How does a small helical protein hold on to a surface that is mostly charge? The site considered here, on the divalent-cation tolerance protein CutA from Rhodopila globiformis, consists of helices and loops rich in glutamate and aspartate, with some arginine and only a few nonpolar side chains. A binder must compete with water for these polar groups while fitting the shape they make.

The target sequence is: MKGSVSMETAMAMTTVAGRERAEALAEQLIVAELAACVQTAEVSSVYRWQGEVQKEREFLLLIKGRSDLFPRLRTFILDRHDYELPELIKLGIVDGNPRYLQWLLGA

The starting binder, an 83-residue minibinder, is: DPARVRLLLRSSEEDRILMRQIKQIAEAAEDPAFKAEVRRAHREFSEANARLVLNPSATAAEFEALFERMRRSIVEFRERLAQ

Structure prediction before any mutation:
């Protein structure tokens, strides 16, 4: 499949503070059919907040699936997220292994 | 296991409903100590839910027991918010 399949797929990114919460959220997203695949990784976050540099250890979720599910995915994640300002962004997938992209759409 | 999938779907929806209510109480709270207390409870319930989700042997009764604890906290927090 060419560009049309990639235009229909997306990756969302969010972070949570705990490993267990990241793993549970990943399972919940799969069970709810809001994602085809979720990967988690521990990351170090560095950012400026209220004039001060902050350093945090967090768990990143890479959430891959259908682009048209993002509004439901957003609500699902934001309702469960404990941060005041949760990171949640969507990235369109512009190209990739066509068999993998097709799997993301039908998984 | 279809039974586990059904349990997780039902539990996820109830968790969403209750966690949203706790989050709304924290957002409405003006007293910083009370707001921090509500946020701490939100985090603790989120962690408790995660442990049940990750436990393949977790039962419907265990999820319901957690949800009852959350409901009681919501009632108490709302009463304190109104004062």
């Amino acid at each position: 499949m060419k560009g049309s399949v990639s235009m229909e797929t997306a990756m969302a990114m969010t972070t949570v503070a705990g490993r267990e919460r990241a793993e549970a959220l990943a399972e919940q997203l799969i069970v709810a059919e809001l994602a085809a695949c979720v990967q988690t990784a521990e990351v170090s976050s560095v950012y400026r907040w209220q004039g001060e540099v902050q350093k945090e250890r967090e768990f990143l979720l890479l959430i891959k699936g259908r682009s048209d599910l993002f509004p439901r995915l957003r609500t699902f994640i934001l309702d469960r997220h404990d941060y005041e300002l949760p990171e949640l962004i969507k990235l369109g997938i512009v190209d990739g292994n066509p068999r993998y992209l097709q799997w993301l759409l039908g998984a | 296991d279809p039974a586990r999938v059904r349990l997780l779907l039902r539990s996820s929806e109830e968790d969403r409903i209750l966690m949203r209510q706790i989050k709304q109480i924290a957002e409405a709270a003006e007293d910083p100590a009370f707001k921090a207390e509500v946020r701490r409870a939100h985090r603790e319930f989120s962690e408790a839910n995660a442990r049940l989700v990750l436990n393949p042997s977790a039962t419907a009764a265990e999820f319901e027991a957690l949800f009852e604890r959350m409901r009681r906290s919501i009632v108490e927090f709302r009463e304190r918010l109104a004062q």

Every structure and outcome here comes from computation, and none has been checked by experiment. The binder meets the target through its first two helices. Each variant is compared with the parent, meaning the best design up to that point, and mutations always refer to the binder.

Is L9R/S46G predicted to weaken or strengthen the binder's grip? In the first helix, L9 rests against target V31 and A32, while S46, in the second, only grazes target R21. The modelled grip strengthens, and this variant becomes the parent. R9 hydrogen-bonds to the backbone of V31 and forms a salt bridge with target E33, while G46 remains marginal. Reaching that acidic loop residue plausibly helps, though the two mutations are not separated.

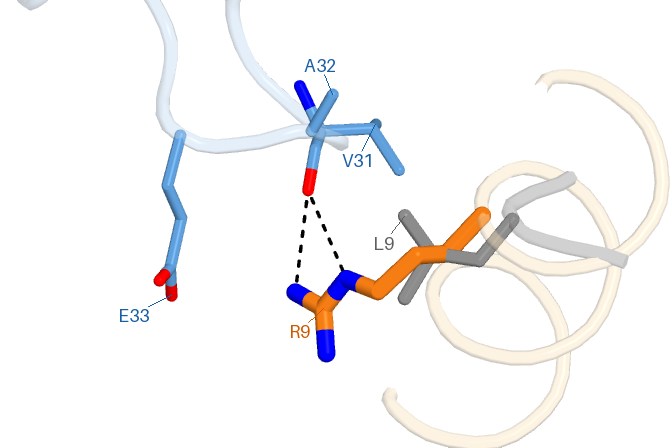
L9R beside target V31, A32 and E33, with the old side chain in gray, the new one in orange and target residues in blue. Each close-up shows one of several predicted models, with close polar atoms joined by dashes; some don't hold up in repeat predictions, and the text doesn't count them.

Does R39L/E47K show enhanced predicted affinity over the parent? Both positions lie in the second helix, where R39 makes a salt bridge with target E84 and E47 brushes target R21. No, predicted affinity is diminished. L39 finds no lasting contact, and K47 still only skims R21. Losing a charge pair and placing a lysine near an arginine could both contribute.

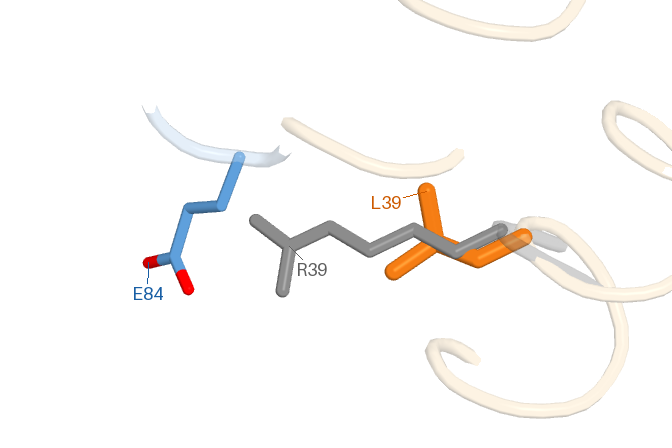
R39L with target E84.

How does S12G/E47D change the computed affinity? Binder S12, in the first helix, lies against target F76 and shares a backbone hydrogen bond with target R80, while E47 hardly reaches target R21. It probably raises it, and both mutations are kept. G12 retains the backbone bond, D47 forms a salt bridge with R21, and binder R43 gains a backbone hydrogen bond to R21. The shorter acid seems better placed, and glycine may allow a closer approach.

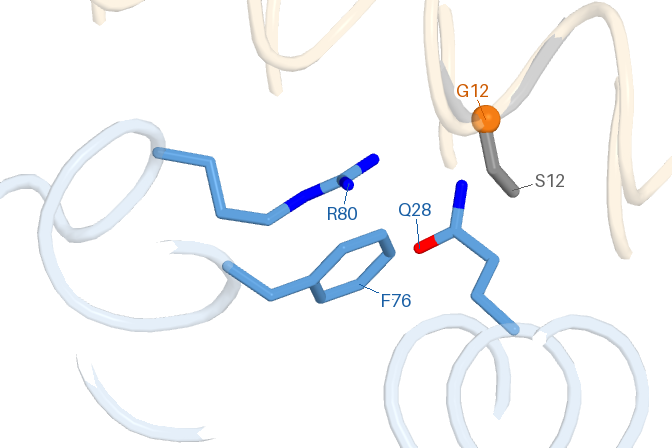
S12G among target Q28, F76 and R80.

Should R20F/A50E loosen or tighten the modelled grip? Binder R20 lies along target D79, and A50, in the second helix, sits against target R21. It loosens greatly in the model, which can no longer place the binder with confidence. There are no reliable new contacts to read, but glutamate may be too large for the space that alanine occupies.

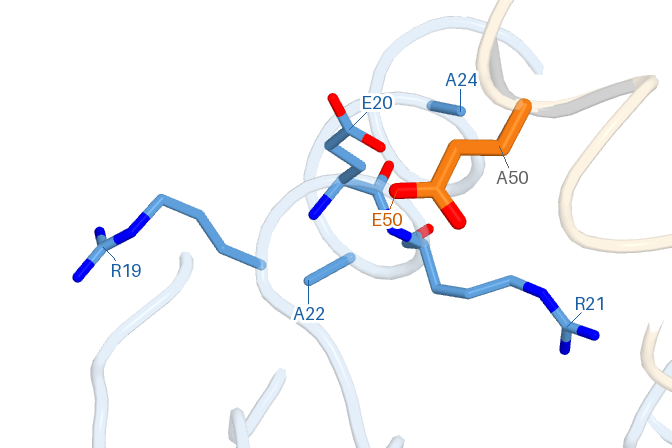
A50E, with the variant laid onto the parent's pose, near target R19, E20, R21, A22 and A24.

Is predicted affinity enhanced in V5I/R20Y? Early in the first helix, V5 touches target V31, and farther along binder R20 touches target D79. No, it is predicted to be comparable, so the parent stays. I5 makes only a glancing contact, while Y20 lies against D79 and the two residues share a backbone hydrogen bond. Position 20 apparently tolerates a ring, which casts suspicion on A50E in the previous variant.

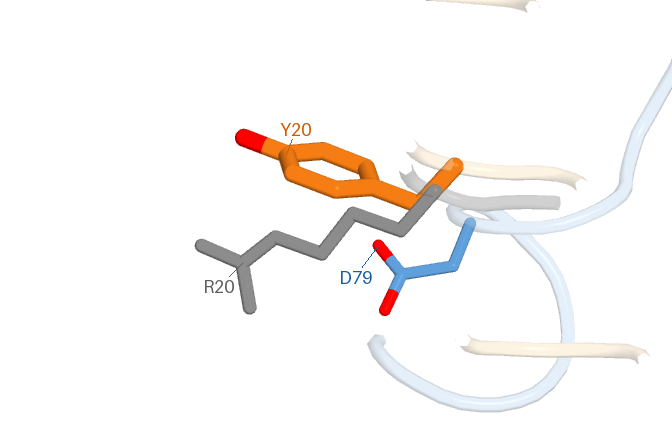
R20Y beside target D79.

What does L8Y/M19L do to the expected affinity? In the first helix, L8 fits against target E27 and V31, and M19 against target R80. It probably lowers it a great deal. Y8 keeps V31 but loses E27, L19 still meets R80, and binder A50 parts from target R21. The rigid ring may fit poorly where leucine sat, although M19L could share the blame.

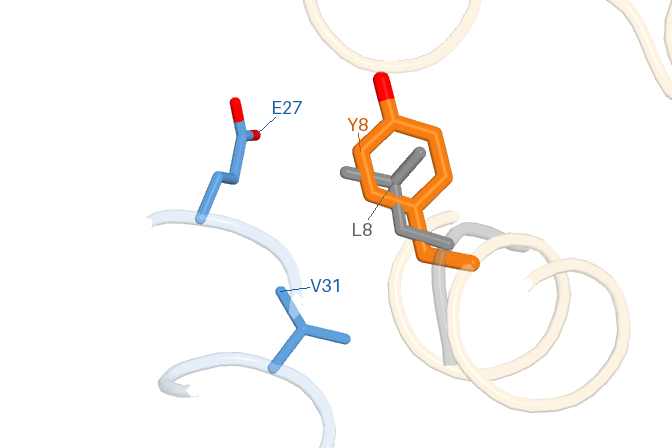
L8Y with target E27 and V31.

Does the model give V5R/D15E a weaker or a stronger grip? Binder V5 contacts target V31, and D15, midway along the first helix, pairs with the charge of target R80. The modelled grip is weaker. E15 keeps the salt bridge and adds a hydrogen bond to target Q28, but R5 scarcely touches V31, and binder A50 loses target R21. The lost nonpolar contacts seem the likelier cost.

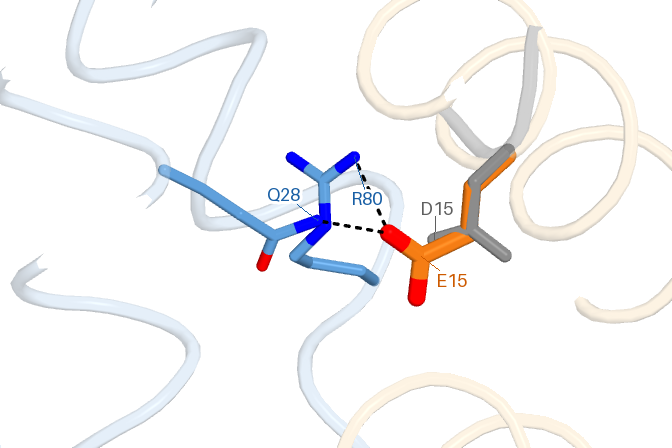
D15E with target Q28 and R80.

Does K23I improve on the parent's predicted affinity? Binder K23, in the first helix, donates hydrogen bonds to the backbone of target L78 and H81. No, the prediction is poorer. I23 merely leans on target D79, and new contacts from binder R39 and H42 do not compensate. Lysine's amino group suits the exposed carbonyls where a target helix ends, and isoleucine has no side-chain donor to replace it.

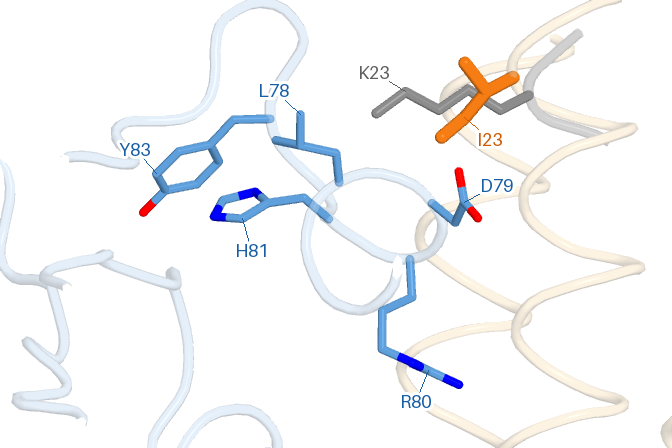
K23I near target L78, D79, R80, H81 and Y83.

How is R9L/G12S, which restores two starting residues, expected to change affinity? Binder R9 holds target E33 and the backbone of V31, and G12 has its backbone bond to target R80. Expected affinity falls. L9 returns to target V31 and A32 without the salt bridge, and S12 keeps the backbone bond. This supports the value of R9, G12 or both, without distinguishing between them.

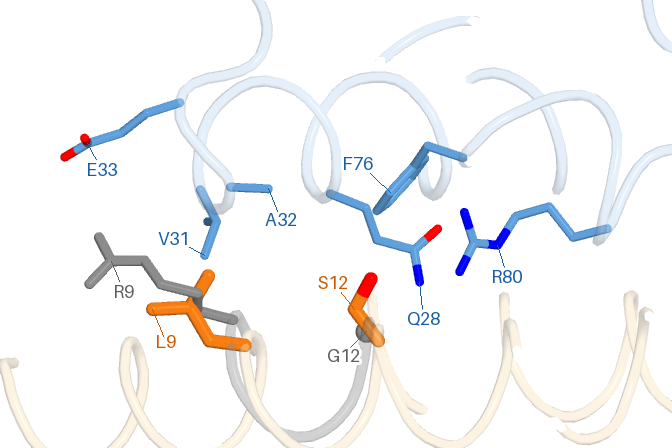
R9L and G12S among target Q28, V31, A32, E33, F76 and R80.

Will L54F weaken or strengthen the computed grip? Binder L54, at the end of the second helix, nestles against target E20, E23 and A24. The computed grip weakens sharply, and no trustworthy bound arrangement emerges. With only one mutation, the responsibility is clear. The shallow patch around A24 probably accommodates a branched leucine better than a broad, flat ring.

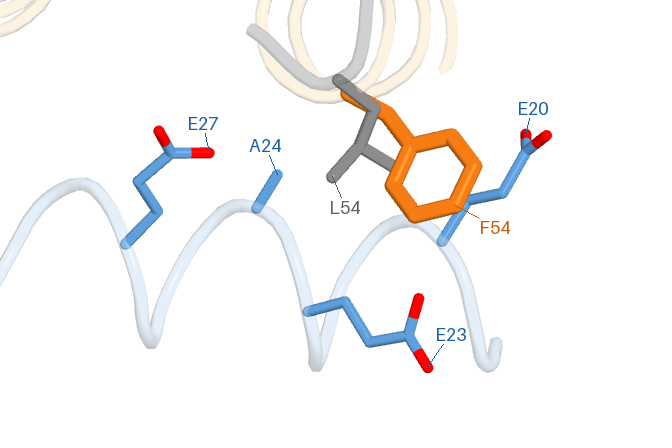
L54F near target E20, E23, A24 and E27.

Does L8F/A50I have higher predicted affinity than the parent? Binder L8 covers target E27 and V31, and A50 meets target R21. No, it is predicted to be far lower, with the binder's placement uncertain. Both mutations enlarge a side chain that already touches the target, so crowding at either position is a reasonable guess.

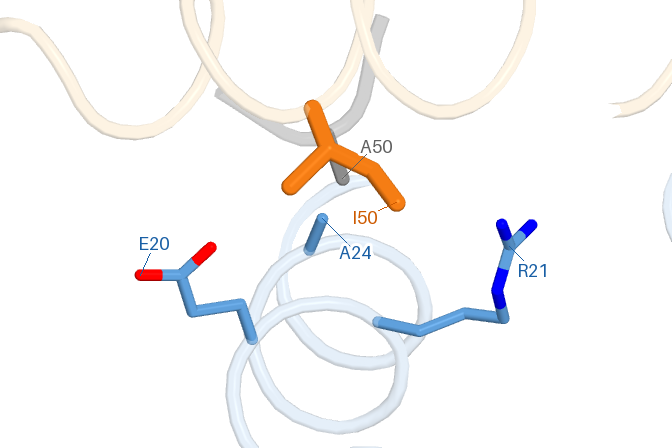
A50I near target E20, R21 and A24.

How does H42D/A50Y affect the modelled affinity? In the second helix, H42 hydrogen-bonds to the backbone of target D79 and rests on R80, while A50 adjoins target R21. Modelled affinity drops steeply, again without a dependable pose. Aspartate cannot donate histidine's hydrogen bond and brings negative charge toward an acidic stretch, while tyrosine demands much more room than alanine. Either could explain the result.

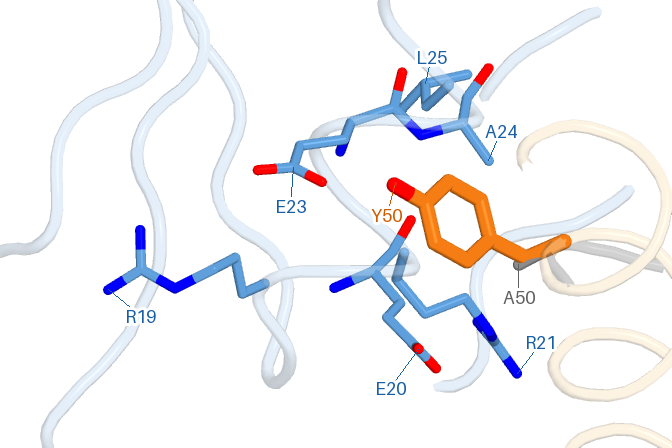
A50Y, with the variant laid onto the parent's pose, near target R19, E20, R21, E23, A24 and L25.

Is the grip expected to slacken or tighten with V5L/M19Y? Binder V5 lies against target V31, and M19 against target R80. It slackens in the prediction. L5 keeps its contact and Y19 touches both D79 and R80, but binder K23 loses its hydrogen bond to the backbone of target H81. The tyrosine may disturb that nearby bond.

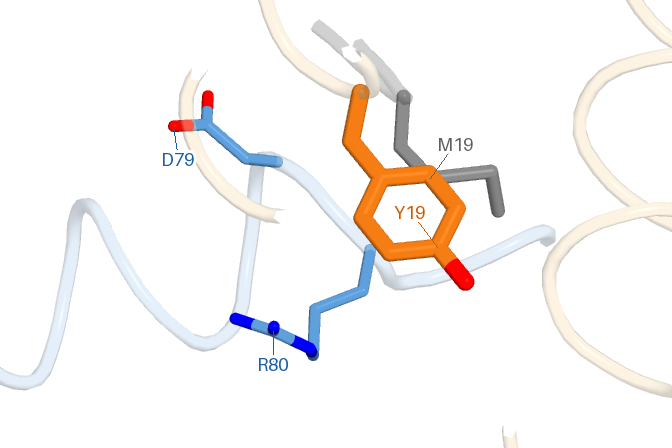
M19Y with target D79 and R80.

Does R16G enhance the predicted affinity? Binder R16, in the first helix, stretches across target T75, F76 and D79 and forms a salt bridge with D79. Yes, predicted affinity is enhanced, and this becomes the parent. G16 only brushes target D79 and R80, and binder M19 loses its contact with R80, so the contacts do not explain the gain. Relief of crowding is one possibility.

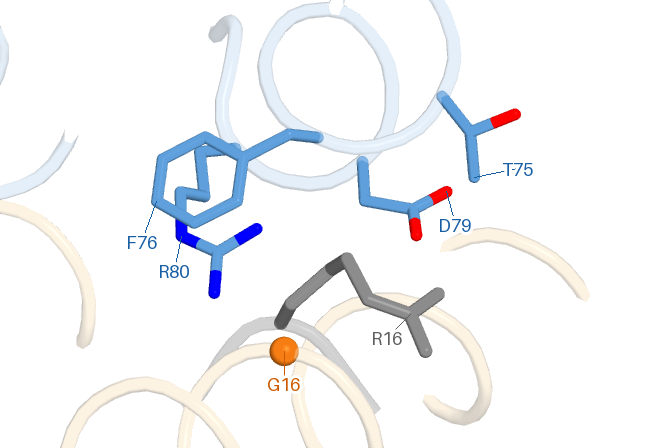
R16G near target T75, F76, D79 and R80.

What happens to the computed affinity with R43A/L54F? In the second helix, R43 touches target D82, and L54 spans target E20, E23 and A24. Computed affinity falls a long way. A43 makes a backbone hydrogen bond to target R21, F54 touches E20 and E23 but misses A24, and binder V53 loses target E27. Given its earlier result alone, L54F is probably enough to account for this.

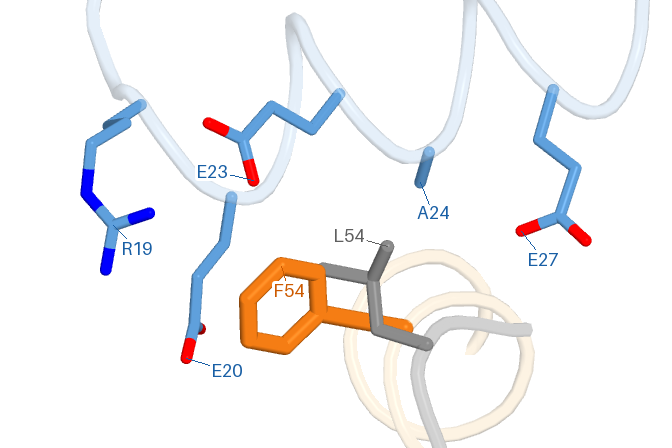
L54F among target R19, E20, E23, A24 and E27.

Does L8E/G12E weaken or strengthen the predicted grip? Binder L8 sits on target E27 and V31, and G12 bonds through the backbone to target R80. It weakens considerably in the model. E8 still touches V31 but brings its negative charge close to E27. E12 keeps the backbone bond and adds contacts with target A32 and F76. Repulsion at position 8 is a likely cost, and a charged group against those nonpolar residues may be another.

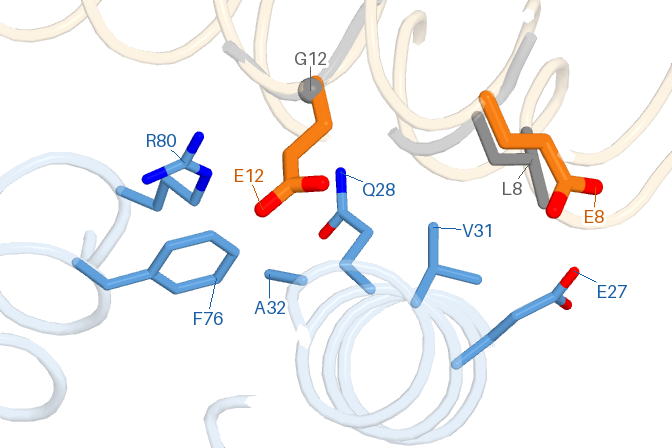
G12E and L8E among target E27, Q28, V31, A32, F76 and R80.

Is L8I/R39K predicted to bind more tightly than the parent? Binder L8 contacts target E27 and V31, and R39 lies against target E84. No, it is predicted to bind less tightly. K39 forms a salt bridge with E84, but I8 retains only V31. Isoleucine branches nearer the backbone than leucine, so shape may matter here even when size is unchanged, though R39K could also contribute.

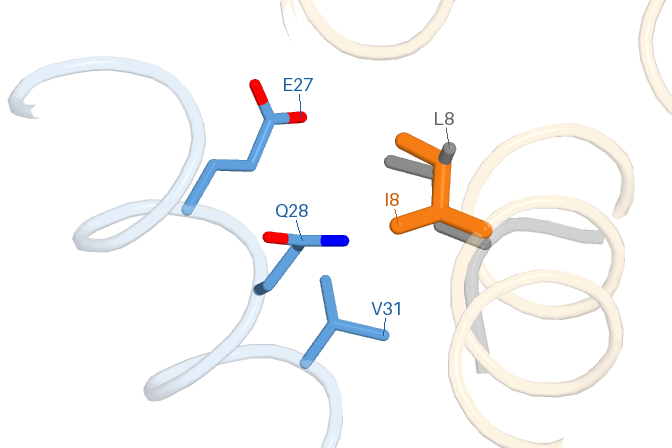
L8I near target E27, Q28 and V31.

How does D15E/V75P alter the expected affinity? Binder D15 has a salt bridge with target R80, while V75, in the binder's third helix, has no persistent target contact. It probably raises it, and both mutations are carried forward. The longer E15 keeps the salt bridge, lies against R80 and hydrogen-bonds to target Q28, while P75 stays out of contact. Linking two target helices is a plausible benefit, and would implicate V5R in the earlier variant containing D15E. An indirect effect of the helix-disrupting proline cannot be excluded.

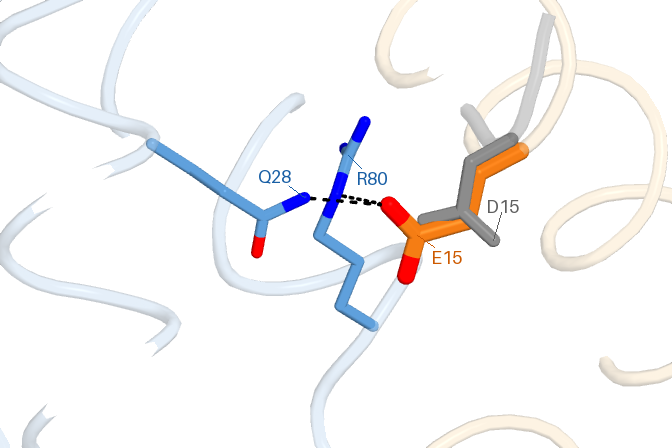
D15E with target Q28 and R80.

Should E15M/L54A make the modelled grip weaker or stronger? Binder E15 links target Q28 and R80, and L54 covers target E20, E23 and A24. The modelled grip is much weaker. M15 loses both polar interactions and barely reaches R80, while A54 touches only E20. Binder A50 and R51 also pick up contacts with E20, but these apparently cannot offset two depleted positions.

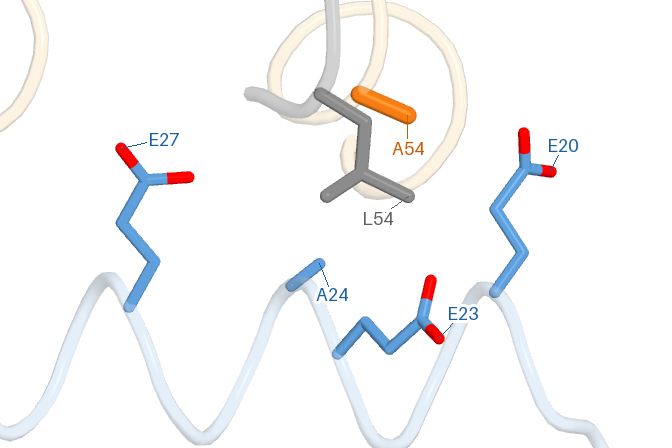
L54A near target E20, E23, A24 and E27.

The best design overall is therefore the D15E/V75P variant, which carries L9R/S12G/D15E/R16G/S46G/E47D/V75P relative to the start. Its predicted binding is far better than the starting design's, and its interface is modelled with confidence.

Its sequence is: DPARVRLLRRSGEEEGILMRQIKQIAEAAEDPAFKAEVRRAHREFGDANARLVLNPSATAAEFEALFERMRRSIPEFRERLAQ

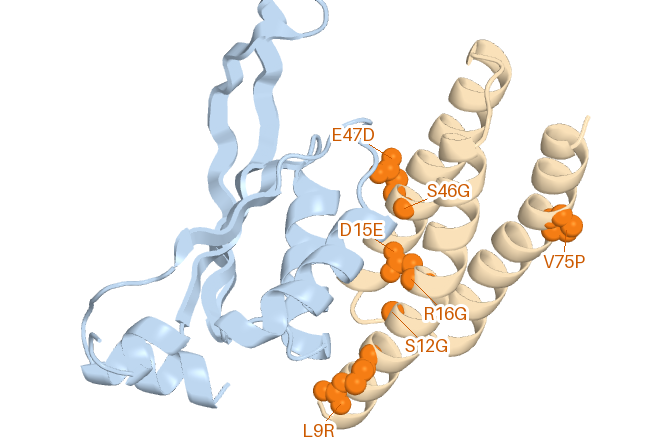
The final complex, with the target in pale blue, the binder in pale orange and side chains that differ from the start as orange spheres.

What, then, does this target want from a binder? The predictions favor complementary charges at the right reach: binder R4 for target E27, R9 for E33, R20 for D79, E15 for R80 and Q28, and D47 for R21. Binder position 20 is the most evidently negotiable of these, since a variant with tyrosine there is comparable. They also favor donors for the target's exposed backbone, with binder K23 serving L78 and H81, H42 serving D79, and R39 serving D82 while lying against E84.

The nonpolar contacts favor a close fit, with binder L8 on target E27 and V31, V53 and L54 around target A24, and the small A50 against target R21. Glycine is favored at binder position 16 and, less certainly, at 12. The predictions argue against a ring at binder position 54 and a hydrophobic replacement for K23. From paired mutations alone, they also discourage enlarging A50, shrinking L54, uncharging E15 or replacing L8, especially with a ring or an acid. On this surface, a side chain that makes more contacts does not necessarily give better predicted binding.